# Nanobody substitutions against hydroxymethylpyrimidine/phosphomethylpyrimidine kinase

Target, hydroxymethylpyrimidine/phosphomethylpyrimidine kinase: MIKKALTIAGSDSGGGAGIQTDLKTFENTGVFGMSAITAVTAQNTLGVTAIHYIPAPVVAAQIDAVLSDLGADAVKIGMLGNAEIAATVAAKLREYRLEKVVLDPVMVATSGDLLLEENAVAVVREKLIPLALIITPNKHEAELLAGMKISGLETAREAARRIHHLGAKGVLLKGGHFQGDTAIDLYYDGAVFHEFAKPRIATRNQHGTGCTLAAAVAAYLCFDLPPVEAIARAKDYVWQRLQAASRHRLGAGSGPICLPMQSHHP

Starting nanobody, numbered sequentially along the chain: EVKLVESGGGLVQPGGSLRLSCAASGSWDILDFMGWYRQTPGKQRDLVADIISDDDIDYGDSVKGRFTISRDNTKNTVYLQMNSLKPEDTAVYYCYGWDEWEGNYWGQGTQVTVSS

Modelled complex:
């Protein structure tokens, strides 16, 4: 049986994040990848120079086109842009009764500036989080959603509990450095905490790491794995991509995590 | 919250030198890498230099041999020694930092002006 995953996210012209890394991740994990584009970005390794948000009816039409014919075993949600798109996506998840939903709550710029409009944050909190099987915030996103600061493992656990109380079935806090040279993801399933640890990799090719993790979780959920196992495999996948990418430089800025893994000559 | 603060910019004559510094505050751990970019009006930011470790440094072509980047992890600070400055080096210099947990961070920028 061919497994199918839908990414609902922005397009990254540089190929390192957004639907581009999501589709590459689906392909690399043995899942048929499909997309519904929420925004078009003019983007390279140095940054974003233009954004065009897709009208919400067109976002809805893309989702309808995929789900009414092909269906999806899991959905990954990334960049939403504005409140209208976020609400539209939430309505479609309910309409098609999608259960294996991985929500990457993309909210903030690298400088800490809020990228998602404040009214869109409320829509994410009220309408999307309750639909998420797994939400995958980074530290700053978790602080915003939980309404608290995270300064260590205990506050990270409290933030995860608060986000779970907003309605997500599980909360995966990405990339904590609570123990020196180890990158730790913290997963709260509503009852217990799980830790997923890998050695830190310092690399210039880290663009799309968060997108890739969320997409990989969705891909492994397509195979009916329990969330804990899907996350463990997704963490392994991301770690292997970071390690392989660390040997190369692509572009003058933050390069992509998903580089070709082998040399192909026609 | 992580904040990058640059210092050391200013006005200098061609052939002169400046030393920029950038301190990362608000992080409980060091960033995975740090660096410097520069921008002139109407252009996209150019890589000047970045550093992971003393053995893993990258320079932009136009500054190689003239600029030196270094990092003090005990102070979570990156430095840029700029020698043999040219009018073409006039720009706003931005500190940049990244790690998986804290994300990407940019400083507010410091002006470097090279003119006679």
């Amino acid at each position: 049986m061919i497994k199918k995953a839908l990414t609902i996210a922005g397009s990254d012209s540089g190929g390192g994040a957004g639907i581009q890394t999501d589709l590459k991740t689906f392909e690399n994990t043995g899942v048929f990848g499909m997309s519904a584009i929420t925004a078009v970005t003019a983007q390279n390794t140095l940054g974003v120079t233009a954004i065009h948000y897709i009208p919400a009816p067109v976002v809805a039409a893309q989702i309808d086109a995929v789900l009414s014919d092909l269906g999806a075993d899991a959905v990954k949600i990334g960049m939403l842009g504005n409140a209208e798109i976020a609400a539209t996506v939430a309505a479609k998840l309910r309409e098609y009764r999608l259960e294996k939903v991985v929500l990457d709550p993309v909210m903030v710029a690298t400088s800490g500036d809020l990228l998602l409009e404040e009214n869109a944050v409320a829509v994410v909190r009220e309408k999307l989080i309750p639909l998420a099987l797994i939400i995958t915030p980074n530290k700053h996103e978790a602080e915003l959603l939980a309404g608290m600061k995270i300064s260590g493992l205990e506050t990270a656990r409290e933030a995860a509990r608060r986000i779970h109380h907003l309605g997500a079935k599980g909360v995966l806090l990405k990339g904590g450095h609570f123990q020196g040279d180890t990158a730790i993801d913290l997963y709260y399933d509503g009852a217990v905490f799980h830790e997923f640890a890998k050695p830190r990799i310092a690399t210039r090719n880290q663009h799309g790491t968060g997108c890739t993790l969320a997409a990989a979780v969705a891909a492994y959920l397509c195979f009916d794995l329990p969330p804990v196992e899907a996350i463990a495999r997704a963490k392994d996948y991301v770690w292997q991509r970071l390690q392989a990418a660390s040997r190369h430089r692509l572009g003058a800025g933050s390069g992509p995590i998903c580089l070709p893994m082998q040399s192909h000559h026609p | 919250e992580v904040k990058l603060v640059e210092s050391g910019g200013g006005l200098v004559q061609p052939g002169g030198s400046l030393r920029l510094s950038c301190a990362a505050s608000g992080s409980w751990d060091i960033l995975d890498f740090m660096g410097w970019y520069r921008q002139t009006p109407g252009k996209q930011r150019d890589l000047v230099a970045d550093i992971i470790s003393d053995d893993d440094i990258d320079y932009g072509d136009s500054v190689k041999g003239r600029f030196t980047i270094s990092r003090d992890n005990t102070k979570n600070t990156v430095y840029l020694q700029m020698n043999s400055l040219k009018p073409e080096d006039t720009a706003v210099y931005y500190c940049y930092g990244w790690d998986e947990w804290e994300g990407n961070y940019w400083g507010q920028g410091t002006q470097v002006t090279v003119s006679s």

All structures and binding effects described here came from computation rather than experiment.

1. D56L in CDR2 was predicted to impair binding relative to the starting nanobody, the first parent. D56 had formed a salt bridge and a backbone hydrogen bond with target R204. Leucine is similar in size to aspartate but cannot pair with a positive charge, so the missing salt bridge was a likely cause. The variant could not be placed reliably on the target, leaving its contacts unknown, and it was dropped.

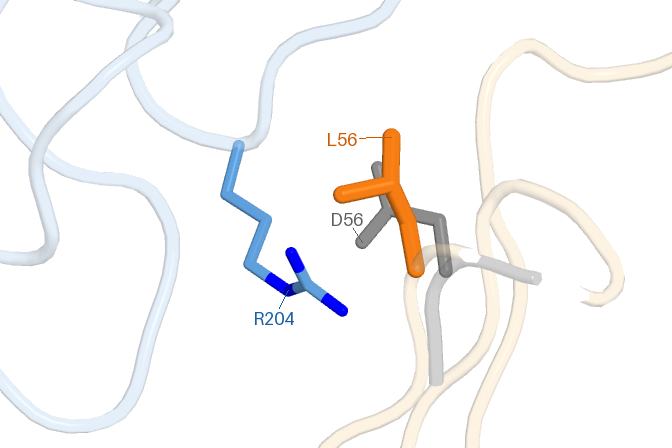
D56L beside target R204, with the old side chain in gray, the new one in orange and the target residue in blue. These views use one predicted model apiece and draw its polar contacts as dashes; the text counts only contacts that most of the models share.

2. With G26A+D50E, computed binding went down sharply. In the parent, G26 in CDR1 only grazed target K139, whereas D50 in CDR2 lay against target R204 and formed salt bridges with it and with target R249. Glutamate keeps the charge but extends it by a methylene group, which may have spoiled the fit with these arginines. Alanine could also have restricted a backbone shape that glycine allowed. No dependable model of the complex emerged, and neither substitution could be blamed alone. Both were discarded.

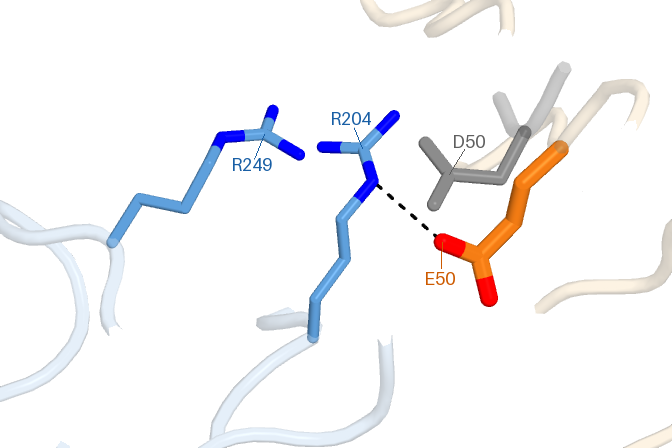
D50E with target R204 and R249.

3. D32P+D50G was predicted to diminish binding greatly. D32 in CDR1 had made a salt bridge to target R200 and rested against target A202, while D50 had paired with target R204 and R249. The variant thus removed negative charge from separate parts of an arginine-rich surface, and proline may also have distorted CDR1. Its position on the target was too uncertain to check either explanation, and the parent was retained.

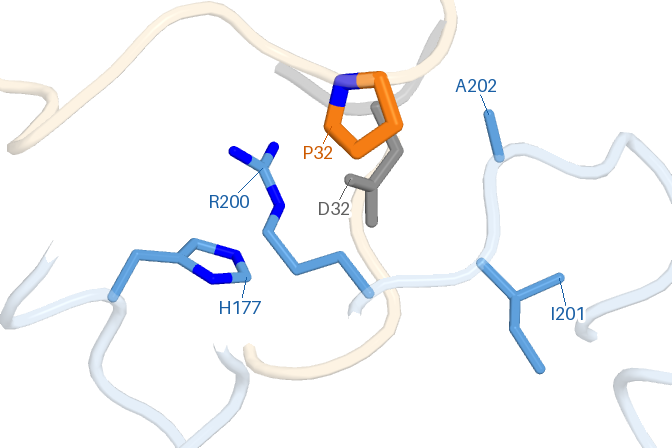
D32P with target H177, R200, I201 and A202.

4. D29E left computed binding about the same. This CDR1 residue gave up its salt bridge with target R200, and the longer glutamate instead lay against target H177 and hydrogen-bonded to it. The new contact may have offset the loss, or the original bridge may have mattered little because binder D32 also paired with that arginine. The substitution was not carried forward.

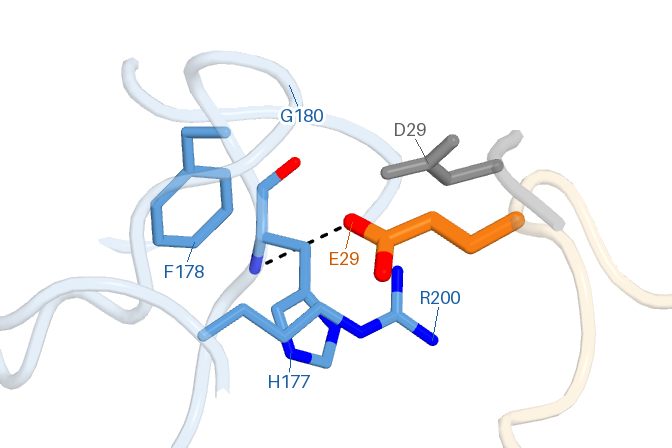
D29E with target H177, F178, G180 and R200.

5. D29S made no appreciable difference to predicted binding. The small, neutral serine lost the salt bridge and only brushed target H177 and R200, while neighboring binder W28 gained contact with target K139. Together with the glutamate variant, this suggested that the salt bridge from position 29 was dispensable. The parent kept D29.

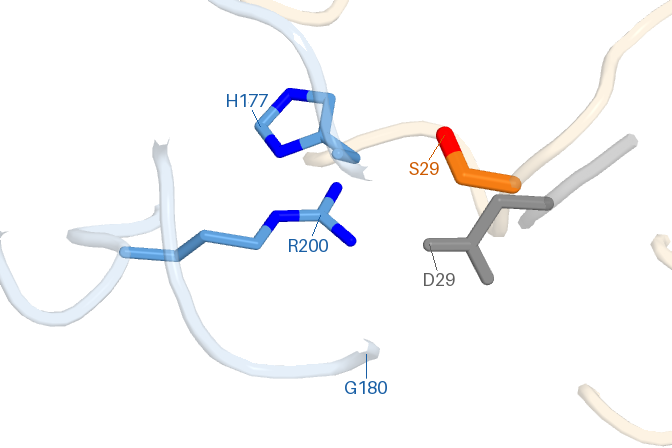
D29S with target H177, G180 and R200.

6. I52L in CDR2 was predicted to improve binding. Leucine sat against the same target loop residues as isoleucine had: A202, T203 and R204. Elsewhere, binder D54 took over contact with target A202 from binder D32, binder D99 traded its packing against target H177 for a salt bridge with R200, and binder Y96 lost a hydrogen bond to target S254. Leucine branches farther from the backbone than isoleucine, which may have let it settle more comfortably against the loop while staying hydrophobic. This variant became the parent.

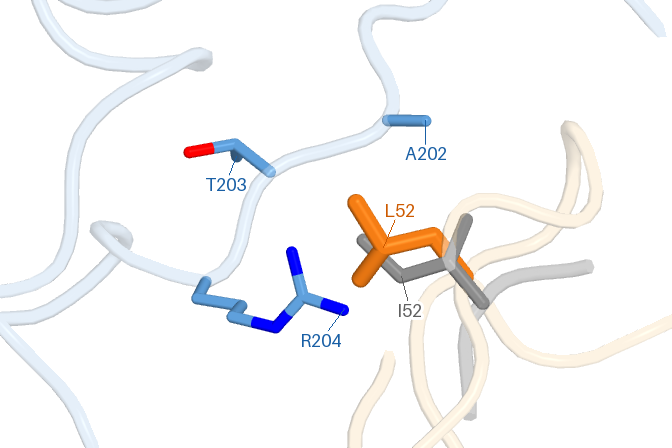
I52L with target A202, T203 and R204.

7. Computed binding was essentially unchanged by D54G. The CDR2 aspartate had leaned on target A202, and glycine made no lasting contact in its place. Binder Y37 gained contact with target G253, while binder E100 came near the similarly charged target D185. Alanine offers a carboxylate no charged partner, so D54 had probably contributed little. The I52L parent was kept.

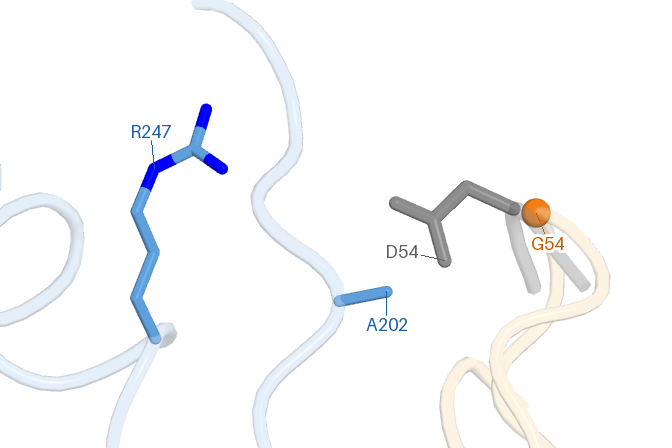
D54G with target A202 and R247.

8. D50G, this time alone, was predicted to diminish binding. Glycine lost the packing against target R204 and the salt bridges to R204 and R249. Binder L52 also lost contact with target R204, and the backbone hydrogen bonds linking binder D56 to target R204 and binder Y37 to target A252 disappeared. Binder D58 picked up a salt bridge to target R204 and binder Q44 a hydrogen bond to target N44, apparently without making up the deficit. D50 therefore seemed both to supply charge and to hold the arginine where neighboring binder residues could reach it. The variant was set aside.

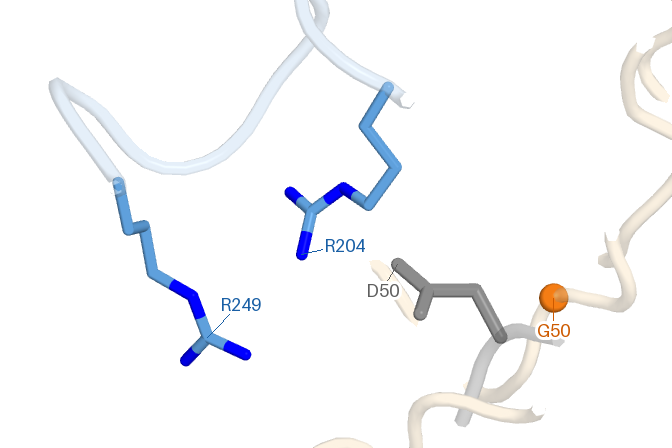
D50G with target R204 and R249.

9. Computed binding went down with D56M. In this parent, D56 formed salt bridges with target R204 and R247, along with its backbone hydrogen bond to R204. Methionine merely lay against target R247, and binder N104 gained contact with target T110. Since both leucine and methionine had fared worse than aspartate, the position appeared to favor negative charge over hydrophobic bulk. D56 stayed.

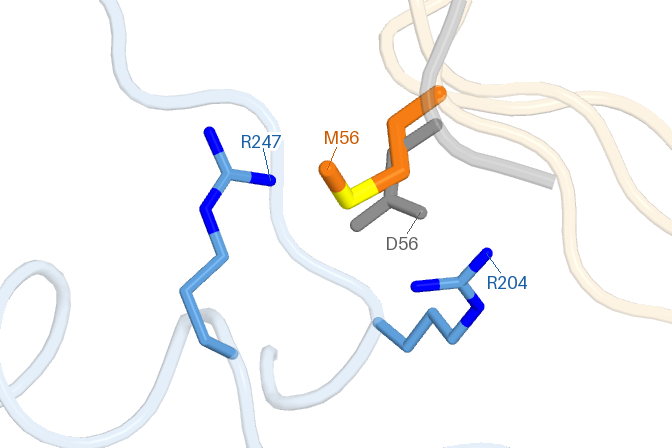
D56M with target R204 and R247.

10. L52K+I57L, both in CDR2, was predicted to impair binding severely. L52 had fitted against target A202, T203 and R204, whereas I57 had only skimmed R204. Lysine would bring a positive charge beside that arginine, making repulsion a plausible cause. However, the variant gave no trustworthy bound arrangement, and an effect of I57L could not be excluded. Neither substitution was kept.

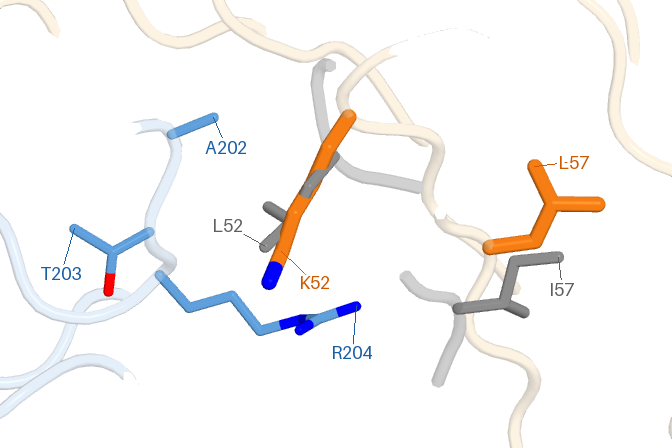
L52K+I57L with target A202, T203 and R204.

11. D99G in CDR3 had little effect on predicted binding. The aspartate had hydrogen-bonded to target H177 and formed a salt bridge with target R200. Glycine held no persistent contact, and binder W28 also lost touch with target F178. The polar contacts of D99 seemed to bring little net benefit, perhaps because a charged group must shed water to form them. The parent remained as it was.

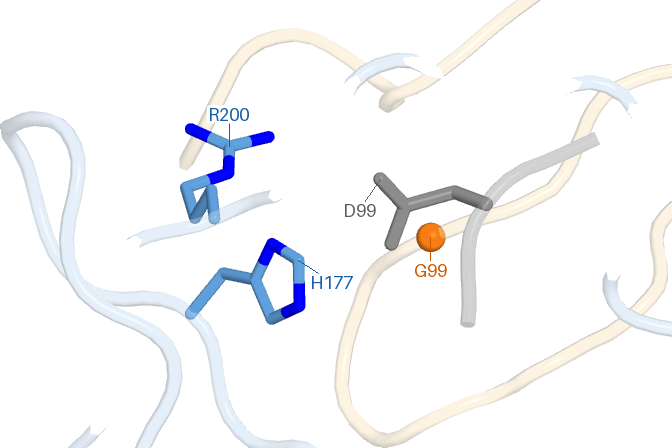
D99G with target H177 and R200.

12. D99E was predicted to boost binding. Like glycine, glutamate gave up the interactions with target H177 and R200 and found no stable partner on the target, so its own contacts did not explain the result. Nearby, binder W101 gained a backbone hydrogen bond to target N138 and a hydrogen bond to D185, while losing its packing against target K139 and G175. Binder D29 gained contact with target H177, and binder I30 lost its backbone hydrogen bond to target R200. Because glycine had been neutral, an indirect effect of glutamate on the shape of CDR3 was more plausible than a benefit from simply removing aspartate. The parent now carried I52L+D99E.

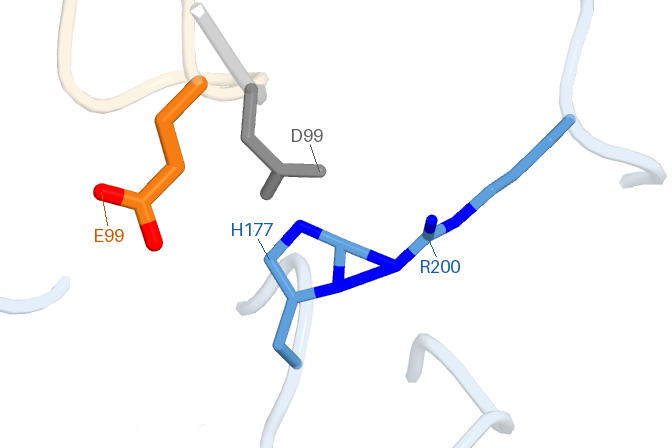
D99E with target H177 and R200.

13. F33K in CDR1 sent computed binding down. The phenylalanine had rested against target R204, while lysine made only glancing contact with target R204, Q206 and S254. Binder Y37 lost its hold on target A252, and binder D50 lost its salt bridge with target R249, although hydrogen bonds appeared from binder Y96 to target S254 and from binder W106 to the backbone of target S111. An aromatic ring can lie favorably against arginine, whereas lysine shares its charge, which probably accounted for the decline. F33 was retained.

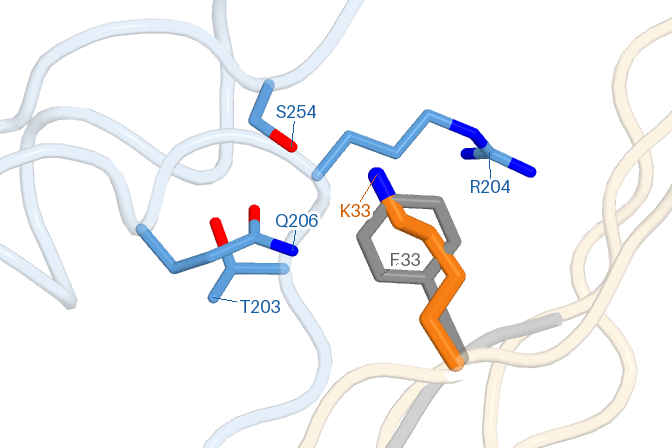
F33K with target T203, R204, Q206 and S254.

14. With Y96N+W101Y, both in CDR3, computed binding went up. Y96 had been in marginal contact with target Q206 and S254, and asparagine had no consistent contact. Tyrosine at 101 preserved tryptophan's backbone hydrogen bond to target N138 and its packing against target K174, T209, G210 and L213. It added contact with target G175 and lost the hydrogen bond to target D185. Binder I30 regained its backbone hydrogen bond to target R200, while binder D29 no longer lay against target H177. The smaller ring may have fitted this site better, but neither substitution was tried alone, so the gain could be assigned only to the pair. Both were kept.

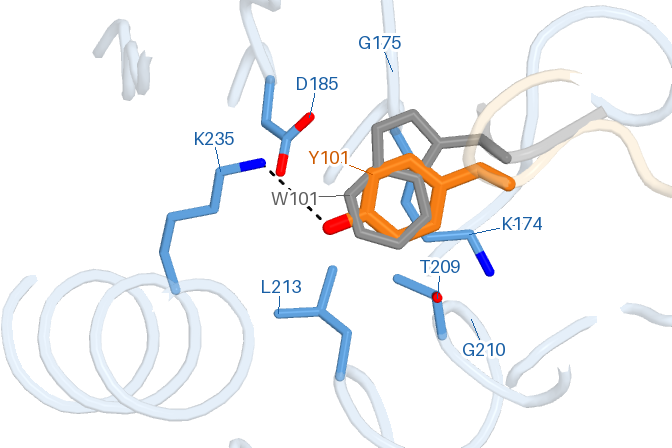
W101Y with target K174, G175, D185, T209, G210, L213 and K235.

The best design overall carried I52L+Y96N+D99E+W101Y. Its predicted binding was far better than that of the starting nanobody, and its interface was modelled with confidence.

Final sequence: EVKLVESGGGLVQPGGSLRLSCAASGSWDILDFMGWYRQTPGKQRDLVADILSDDDIDYGDSVKGRFTISRDNTKNTVYLQMNSLKPEDTAVYYCNGWEEYEGNYWGQGTQVTVSS

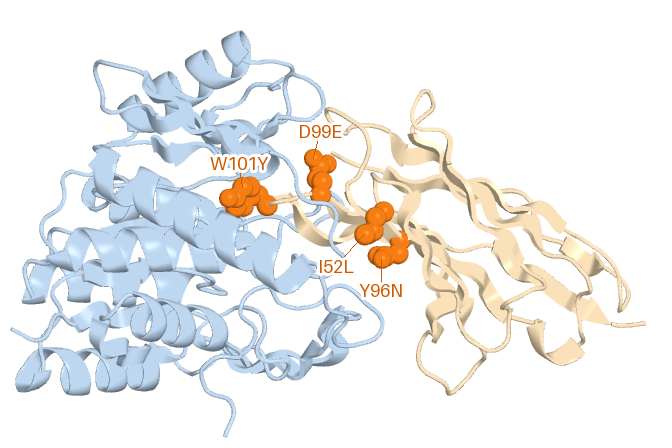
The final complex, with the target in pale blue, the binder in pale orange and the side chains of I52L+Y96N+D99E+W101Y as orange spheres.

Overall, the predictions favored a binder that surrounded target R204 with acidic and nonpolar side chains. Binder D50 and D56 supplied salt bridges, F33 an aromatic face and L52 an aliphatic contact, with leucine preferred to isoleucine. Binder D50 and D58 also paired with target R249. In CDR3, the predictions favored glutamate at 99, apparently indirectly, and asparagine at 96 together with tyrosine at 101, whose ring sat among target K174, G175, T209, G210 and L213. The aromatic binder residues W28, against the target patch around H177 and F178, and Y37, against target L46 and A252, extended the modelled interface but were never varied.

The predictions argued against removing the negative charge at binder position 50 or 56, and against placing lysine beside target R204, at position 33 and probably at 52. D50E and D32P were also suspect, though each was tried only alongside another substitution. By contrast, the aspartates at 29, 54 and 99 could each be replaced by a small neutral residue with little predicted cost, so among the acidic positions tested singly, charge appeared to count most where it met target R204.